User: The target is bacterial tRNA(Arg) A34 adenosine deaminase TadA.

Target sequence: MIQDITIPLPPWLKTLTPPSAFSNDTSKMEFAIFLAKKNIEEKTGGPFGAAIFSSKTNKLLAYGVNLVTYANISILHAEIVTFILAQKKLKSYTLNFDNEEFELFSSSEPCAMCLGACLWSGVKKVVYGAPAKYAREIGFDEGPVFPESWQYLQQKGIQLKTNVLADKARKVLLEYKNKQGIIYNG

Starting minibinder: GSDAVEQAASFVEFLKFYLDDEDDDDADDAEERAKDIIEMMKDYVEENMGEEDAESLMELIEEYEDDEDVMKIFLNEFEEKLLAALASDDDDDQ

Here is the predicted structure of the unmutated complex.
């Protein structure tokens, strides 16, 4: 008999108590990068973190990390985990509301899968730290991500901001490589 | 470990991470980070502490909020006081 899907979350992620609000893009990205670093330190997955904030109130809605190896599910990239948690919390298949705008912060440029997920998520803004070249530098395959893919999202009204704290985000990626972290390219 | 103590430690761990930006030599950015951290601490105390402990922690924050040069030392003192307050609450479980 088919059962409900359950995604295991690491204990540290469930007990983490971040600030409830973040006043600017720098602090929001610092939190996404912090999540990536915690995931390495706790040995619960790859060096990727993401968070979703209200653009209007700056309140934190949801946050997540890469759980591919922790949960044994190849699509559980940080962005996907974060979208799942946000949408379950709001009991909505979309983050697109008339009186609320949500934005995604990711410590690294979304891969092809996560870029596609951004399109259907309902977020109005995507901000990333390390560009894809830094994940590729340590061995991750980001898939077919093209400038035209981002242009399509922008034409649909999704704002894009890039390279926020890119050097700090890159350091976390390099830390993962230096600790001989697992590279999961499928 | 108490969940409340572990949760509080994780909050301070993030603040220390946010404060520690070795790649940023801009003094204006350091000032902005310090102000941002103070606001996060005030919000955390108001949201998570009982009235008496919140008043005591708020006094500590107000004593140091204008002294950005000692923010790292201040974060350590804040952490100690916060965790001590939460440990007192655990003693009432007996």
């Amino acid at each position: 008999m088919i059962q409900d899907i359950t995604i295991p979350l690491p204990p540290w992620l469930k007990t983490l108590t971040p600030p409830s609000a973040f006043s600017n893009d720098t602090s929001k990205m610092e939190f996404a990068i912090f999540l990536a670093k915690k995931n390495i330190e706790e040995k619960t997955g790859g060096p990727f973190g993401a968070a979703i904030f209200s653009s209007k109130t700056n309140k934190l809605l949801a946050y997540g990390v890469n759980l591919v190896t922790y949960a044994n599910i190849s699509i559980l990239h940080a962005e996907i985990v974060t979208f799942i948690l946000a949408q379950k919390k709001l009991k909505s298949y979309t983050l697109n509301f008339d009186n609320e705008e949500f934005e995604l912060f990711s410590s690294s440029e979304p891969c092809a899968m996560c870029l596609g997920a951004c399109l259907w998520s309902g977020v109005k803004k995507v901000v990333y730290g390390a560009p894809a070249k830094y994940a590729r530098e340590i061995g991750f395959d980001e898939g077919p991500v093209f400038p035209e893919s981002w242009q399509y999202l922008q034409q649909k009204g999704i704002q894009l901001k890039t390279n926020v704290l890119a050097d700090k985000a890159r350091k976390v990626l390099l830390e993962y490589k230096n600790k001989q972290g697992i590279i999961y390219n499928g | 470990g108490s969940d409340a103590v572990e949760q509080a430690a994780s909050f301070v761990e993030f603040l220390k991470f946010y404060l520690d930006d070795e790649d940023d030599d801009d003094a204006d950015d350091a000032e902005e980070r310090a102000k941002d951290i103070i606001e996060m601490m005030k919000d955390y105390v108001e949201e998570n502490m009982g009235e008496e402990d919140a008043e005591s922690l708020m006094e500590l924050i107000e004593e140091y909020e204008d002294d950005e040069d000692v923010m790292k030392i201040f974060l350590n003192e804040f952490e100690e006081k916060l965790l001590a307050a939460l440990a007192s609450d655990d003693d009432d479980d007996q």

All structures and outcomes here are a model's predictions, not laboratory measurements.

The first trial is E13D/E39R/N48H/E62R. Of these binder residues, only Glu13 has steady contacts: it touches target Phe34, forms a salt bridge with Lys38 and lies near Glu41. Does the variant bind better?

Model: Yes, it is predicted to, and it becomes the parent sequence. Asp13 keeps target Phe34, losing both the salt bridge and the nearby like charge. Arg39, on binder helix 2, hydrogen-bonds to target Ser23 and the Ala21 backbone. His48 grazes target Thr17, and Arg62 makes no steady contact. Reduced repulsion and arginine's reach may both help.

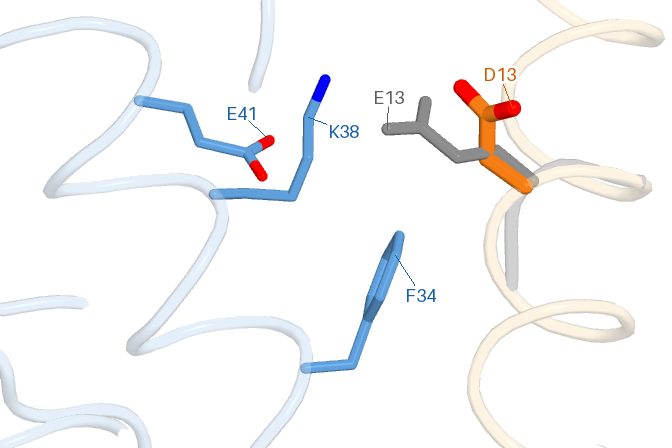
E13D beside target Phe34, Lys38 and Glu41, with the old side chain gray, the new one orange and target residues blue. Throughout, dashed lines are the polar contacts of just the one model drawn; the text goes by what most predictions agree on, which may be fewer bonds.

User: Binder Asp36 hydrogen-bonds to target Ser23, while Asp3 and Phe74 lack steady contacts. Is D3L/D36E/F74L worth synthesizing for tighter binding?

Model: Likely so: predicted binding improves, making this the parent sequence. Leu3 rests against target Thr15, and Glu36 hydrogen-bonds to target Ser27 and to Ser23's side chain and backbone. Leu74 stays uninvolved. Glutamate's extra length and the leucine contact may outweigh a lost salt bridge between binder Arg33 and target Glu30.

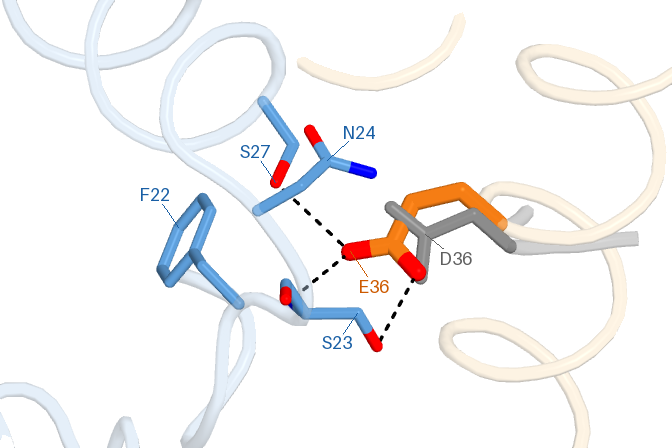
D36E near target Ser23 and Ser27.

User: Q7N/E36S/R39H/H48F replaces both partners of target Ser23, plus Gln7 and His48 beside target Thr17. Is it likely to hurt?

Model: Yes, predicted binding is far worse. Ser36 keeps a bond to target Ser23 but loses Ser27, and His39 touches target Phe22 and Ser23 without hydrogen bonding. The shorter side chains probably cannot span this polar network.

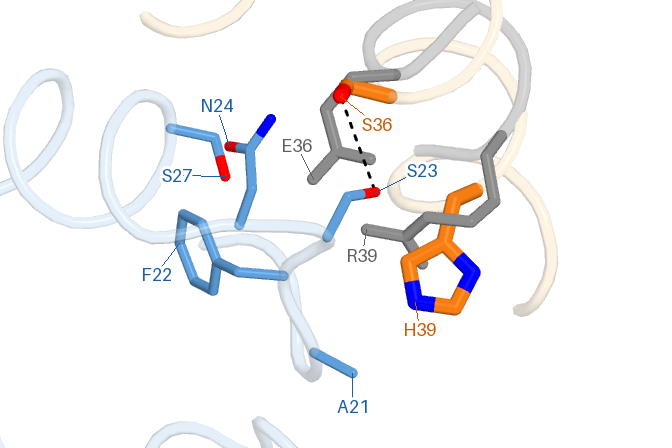
E36S/R39H near target Ala21, Phe22, Ser23 and Ser27.

User: Binder Asp13 touches target Phe34, His48 grazes target Thr17, and binder Asp21 has no steady partner. Does D13F/D21E/H48Y disrupt association?

Model: Yes, severely, in the prediction. No reliable binding arrangement emerges, so contacts cannot explain the loss.

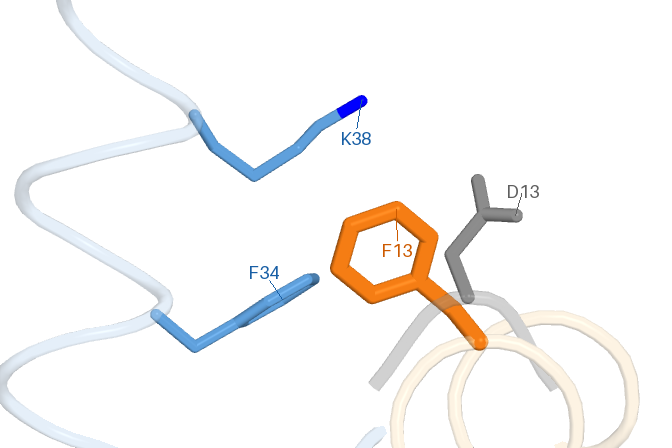
D13F overlaid on the parent's pose, near target Phe34 and Lys38.

User: Binder Ser10 contacts target Leu16 and Thr17, and Phe17 lies against target Ile33, Phe34, Lys37 and Lys168. Met40 meets target Pro19 and Phe22, and Glu47 hydrogen-bonds to target Ser20. Say what S10I/F17D/M40V/E47L does to the interaction.

Model: It is predicted to loosen it greatly, leaving the binder's placement uncertain. Putting a charge in Phe17's largely nonpolar seat is one plausible cause.

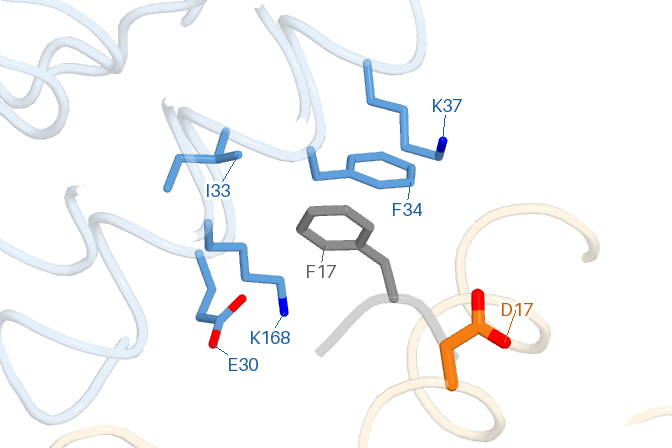
F17D overlaid on the parent's pose, near target Ile33, Phe34, Lys37 and Lys168.

User: Binder Phe14 nestles among target Pro19, Phe22, Glu30, Phe31 and Phe34, while Tyr18 meets target Ser27 and Glu30. Is binding better with F14V/Y18R/D21W/E47Y?

Model: No, it is predicted to be much worse, with no dependable complex. Valine probably underfills Phe14's hydrophobic pocket, though the other substitutions may contribute.

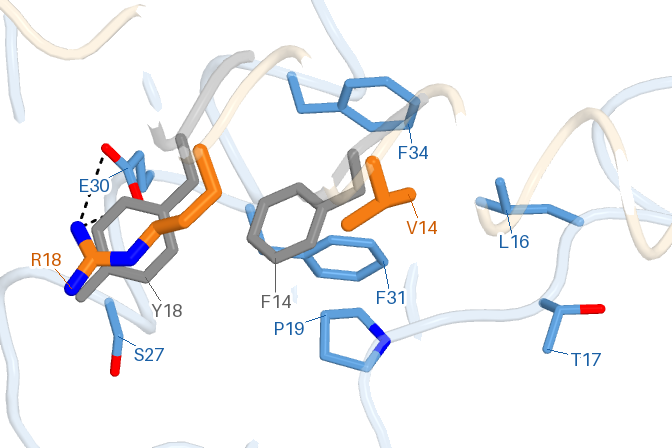
F14V/Y18R near target Pro19, Ser27, Glu30, Phe31 and Phe34.

User: F14I/D20L/E36K/E47A changes that pocket residue, the glutamates bonding to target serines, and Asp20, which brushes target Lys168. Is it worth making?

Model: No, it is expected to bind far worse, and the model cannot place it reliably. Isoleucine may be a poor stand-in for a flat ring, and lysine cannot accept hydrogen bonds as Glu36 does.

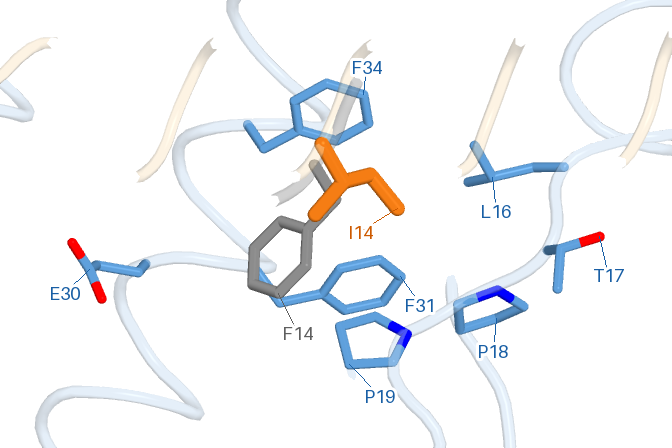
F14I near target Pro19, Phe31 and Phe34.

User: Binder Phe11 lies against target Pro19, Arg39 bonds to target Ala21 and Ser23, and His48 skims target Thr17. Is F11S/R39Q/H48S likely to hurt?

Model: Yes, the predicted loss is large, and no clear docking remains. Aromatic rings sit well against proline, so losing Phe11 may matter, as may losing arginine's reach.

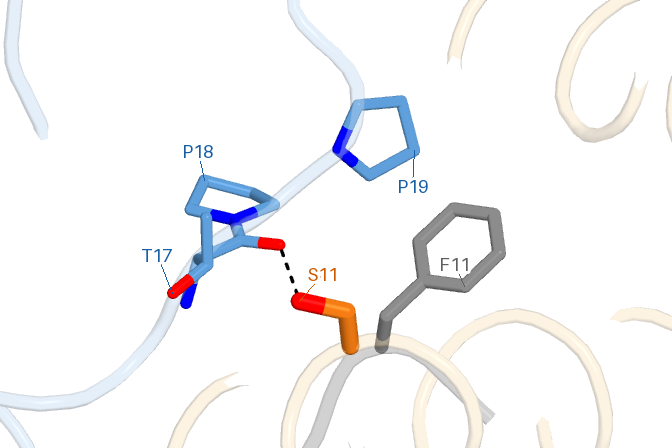
F11S near target Thr17, Pro18 and Pro19.

User: On binder helix 1, Glu6 brushes target Thr15, Gln7 and Ser10 contact target Thr17, and Phe14 fills the pocket. Does E6L/Q7A/S10A/F14A disrupt association?

Model: Yes, modelled association is badly disrupted, without a trustworthy arrangement. The alanines remove both Phe14's ring and Ser10's hydroxyl, probably sacrificing packing and hydrogen bonding together.

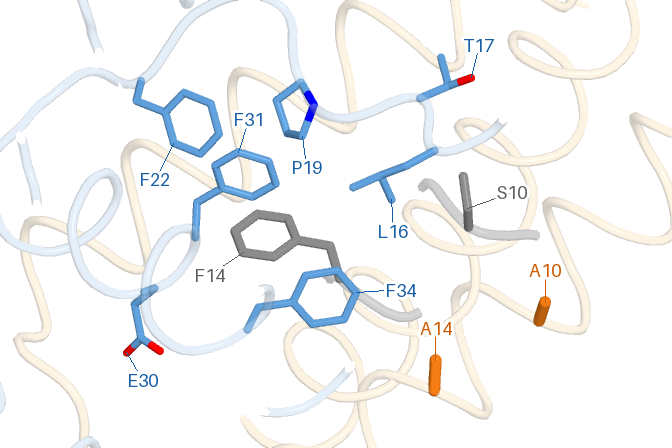
F14A/S10A overlaid on the parent's pose, near target Leu16, Thr17, Phe22 and Phe31.

User: Binder Ala30 and Asp43 lack steady contacts, and Glu6 only skims target Thr15. Say what E6I/A30K/D43E does.

Model: Nothing notable: predicted binding holds, and the parent sequence stays. Ile6 still skims target Thr15, and Lys30 finds no partner. Glu43 gains a hydrogen bond to the target's Ser20 backbone, and binder Asp23 a salt bridge with target Lys171. Competition from water may leave these additions worth little.

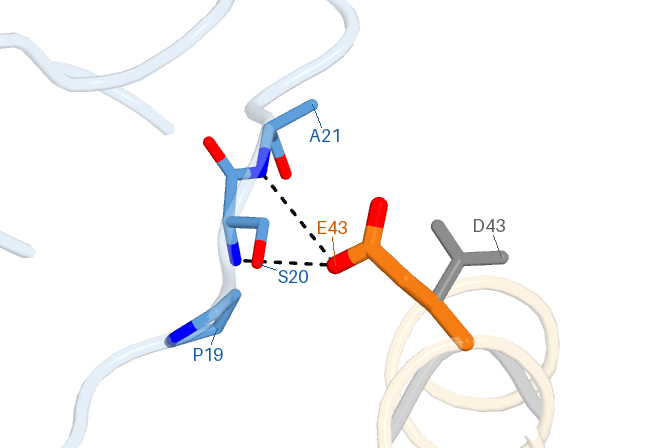
D43E near target Pro19, Ser20 and Ala21.

User: S10Y/F14Y/E36A alters the serine beside target Leu16, the pocket ring, and the glutamate bridging target Ser23 and Ser27. Does it bind better?

Model: No, far worse by prediction. Tyr10 hydrogen-bonds to target Glu42, and Tyr14 stays in the pocket, bonding to the target's Ser27 backbone. However, the bond to target Thr17 disappears, as do those from binder positions 36 and 39. The new bonds apparently cannot compensate.

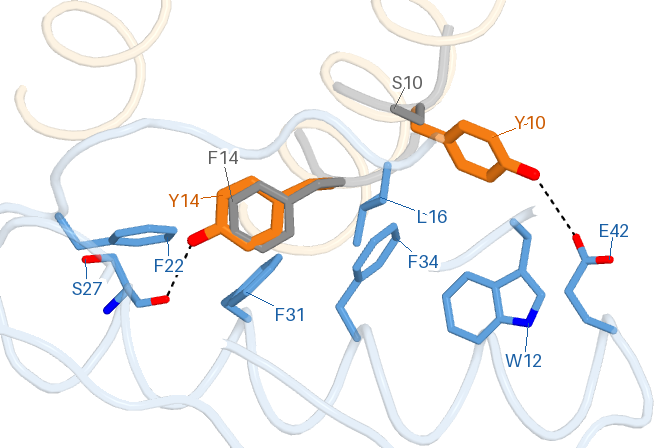
F14Y/S10Y near target Leu16, Ser27, Phe31 and Glu42.

User: Q7L/F14I/F17D/H48Y replaces both binder rings against target Phe34, along with Gln7 and His48 beside target Thr17. Is it worth synthesizing?

Model: No, computed binding is much weaker, with no credible placement. Losing both aromatic anchors is the likely reason, although neither is tested alone.

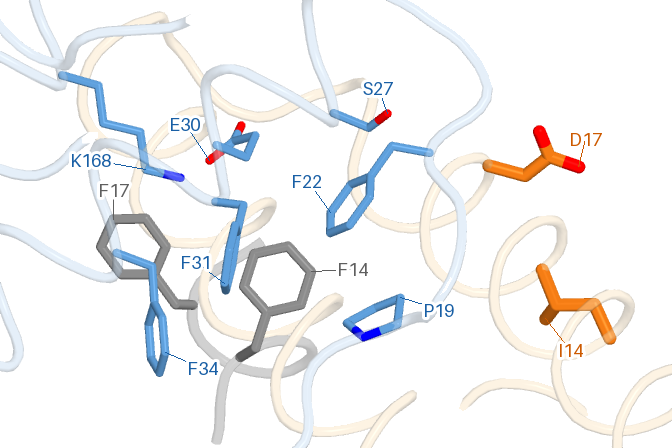
F14I/F17D overlaid on the parent's pose, near target Phe22, Phe31, Phe34 and Lys168.

User: Binder Ser10 bonds to the target's Thr17 backbone, Met40 touches target Pro19 and Phe22, and binder Asp21 is unengaged. Would S10Y/D21Y/M40Y hurt?

Model: Yes, predicted binding is worse. Tyr10 trades target Thr17 for Trp12, Thr15, Lys38 and Glu42. Tyr40 keeps methionine's partners, and Tyr21 gains none. Binder Leu3 and Glu47 lose their contacts with target Thr15 and Ser20, suggesting that added bulk shifts the fit.

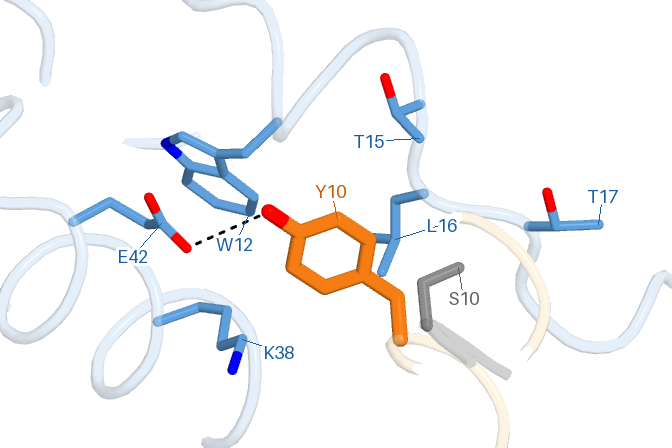
S10Y near target Trp12, Leu16, Lys38 and Glu42.

User: Binder Phe14 and Phe17 both meet target Phe34, while Asp21 has no steady contact. Does F14R/F17Y/D21V disrupt association?

Model: Yes, the model predicts severe disruption and offers no convincing complex. Burying arginine's charge among the target's phenylalanines is probably costly, though the other substitutions cannot be cleared.

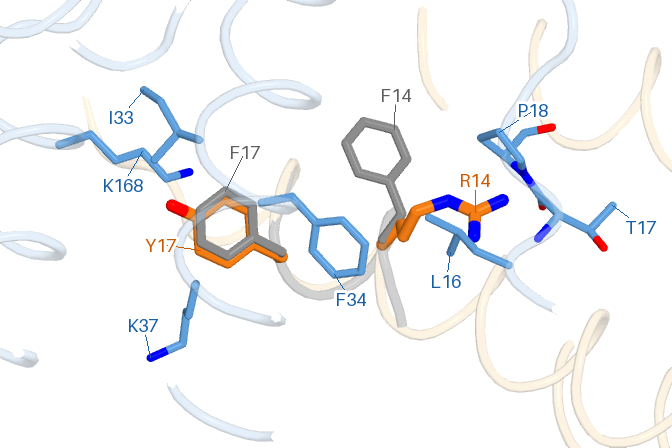
F14R/F17Y overlaid on the parent's pose, near target Ile33, Phe34 and Lys37.

User: Binder Gln7, Ser10 and, faintly, Tyr44 touch target Thr17, while Arg39 bonds to target Ala21 and Ser23. Say what Q7N/S10Q/R39H/Y44H does.

Model: It loosens the predicted interaction. Asn7 and Gln10 exchange target Thr17 for Thr15, while His44 keeps its faint contact. His39 leans on target Phe22 without arginine's bonds, and binder Glu47 loses target Ser20. A poorer hold on this target loop may explain the decline.

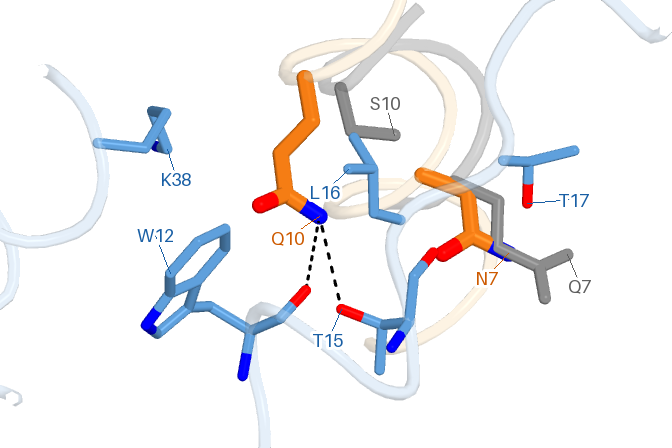
S10Q/Q7N near target Thr15, Leu16 and Thr17.

User: Which design is best overall, and what does this target want?

Model: The best predicted binder comes from the second trial and carries D3L/E13D/D36E/E39R/N48H/E62R/F74L. Its interface is modelled with confidence.

Final sequence: GSLAVEQAASFVDFLKFYLDDEDDDDADDAEERAKEIIRMMKDYVEEHMGEEDAESLMELIREYEDDEDVMKILLNEFEEKLLAALASDDDDDQ

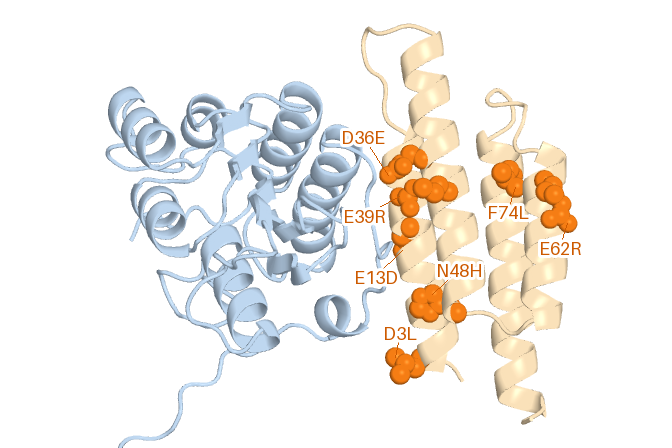
The final complex, with the target pale blue, the binder pale orange and side chains that differ from the start as orange spheres.

Because substitutions come in groups, individual roles are inferred. The predictions favor an aromatic face on binder helix 1: Phe14 among target Pro19, Phe22, Phe31 and Phe34, Phe17 against target Ile33 and Phe34, Phe11 on target Pro19, and Tyr18 beside target Ser27 and Glu30. Nearby, they favor nonpolar Leu3, small hydrogen-bonding Ser10 and short Asp13.

On binder helix 2, they favor Met40 for packing and long polar side chains for hydrogen bonds: Glu36 to target Ser23 and Ser27, Arg39 to target Ala21 and Ser23, and Glu47 to target Ser20.

They disfavor combinations that shrink or charge the binder's interface phenylalanines, enlarge Ser10, or shorten Glu36 or Arg39. Extra polar contacts at the rim bring no clear predicted gain.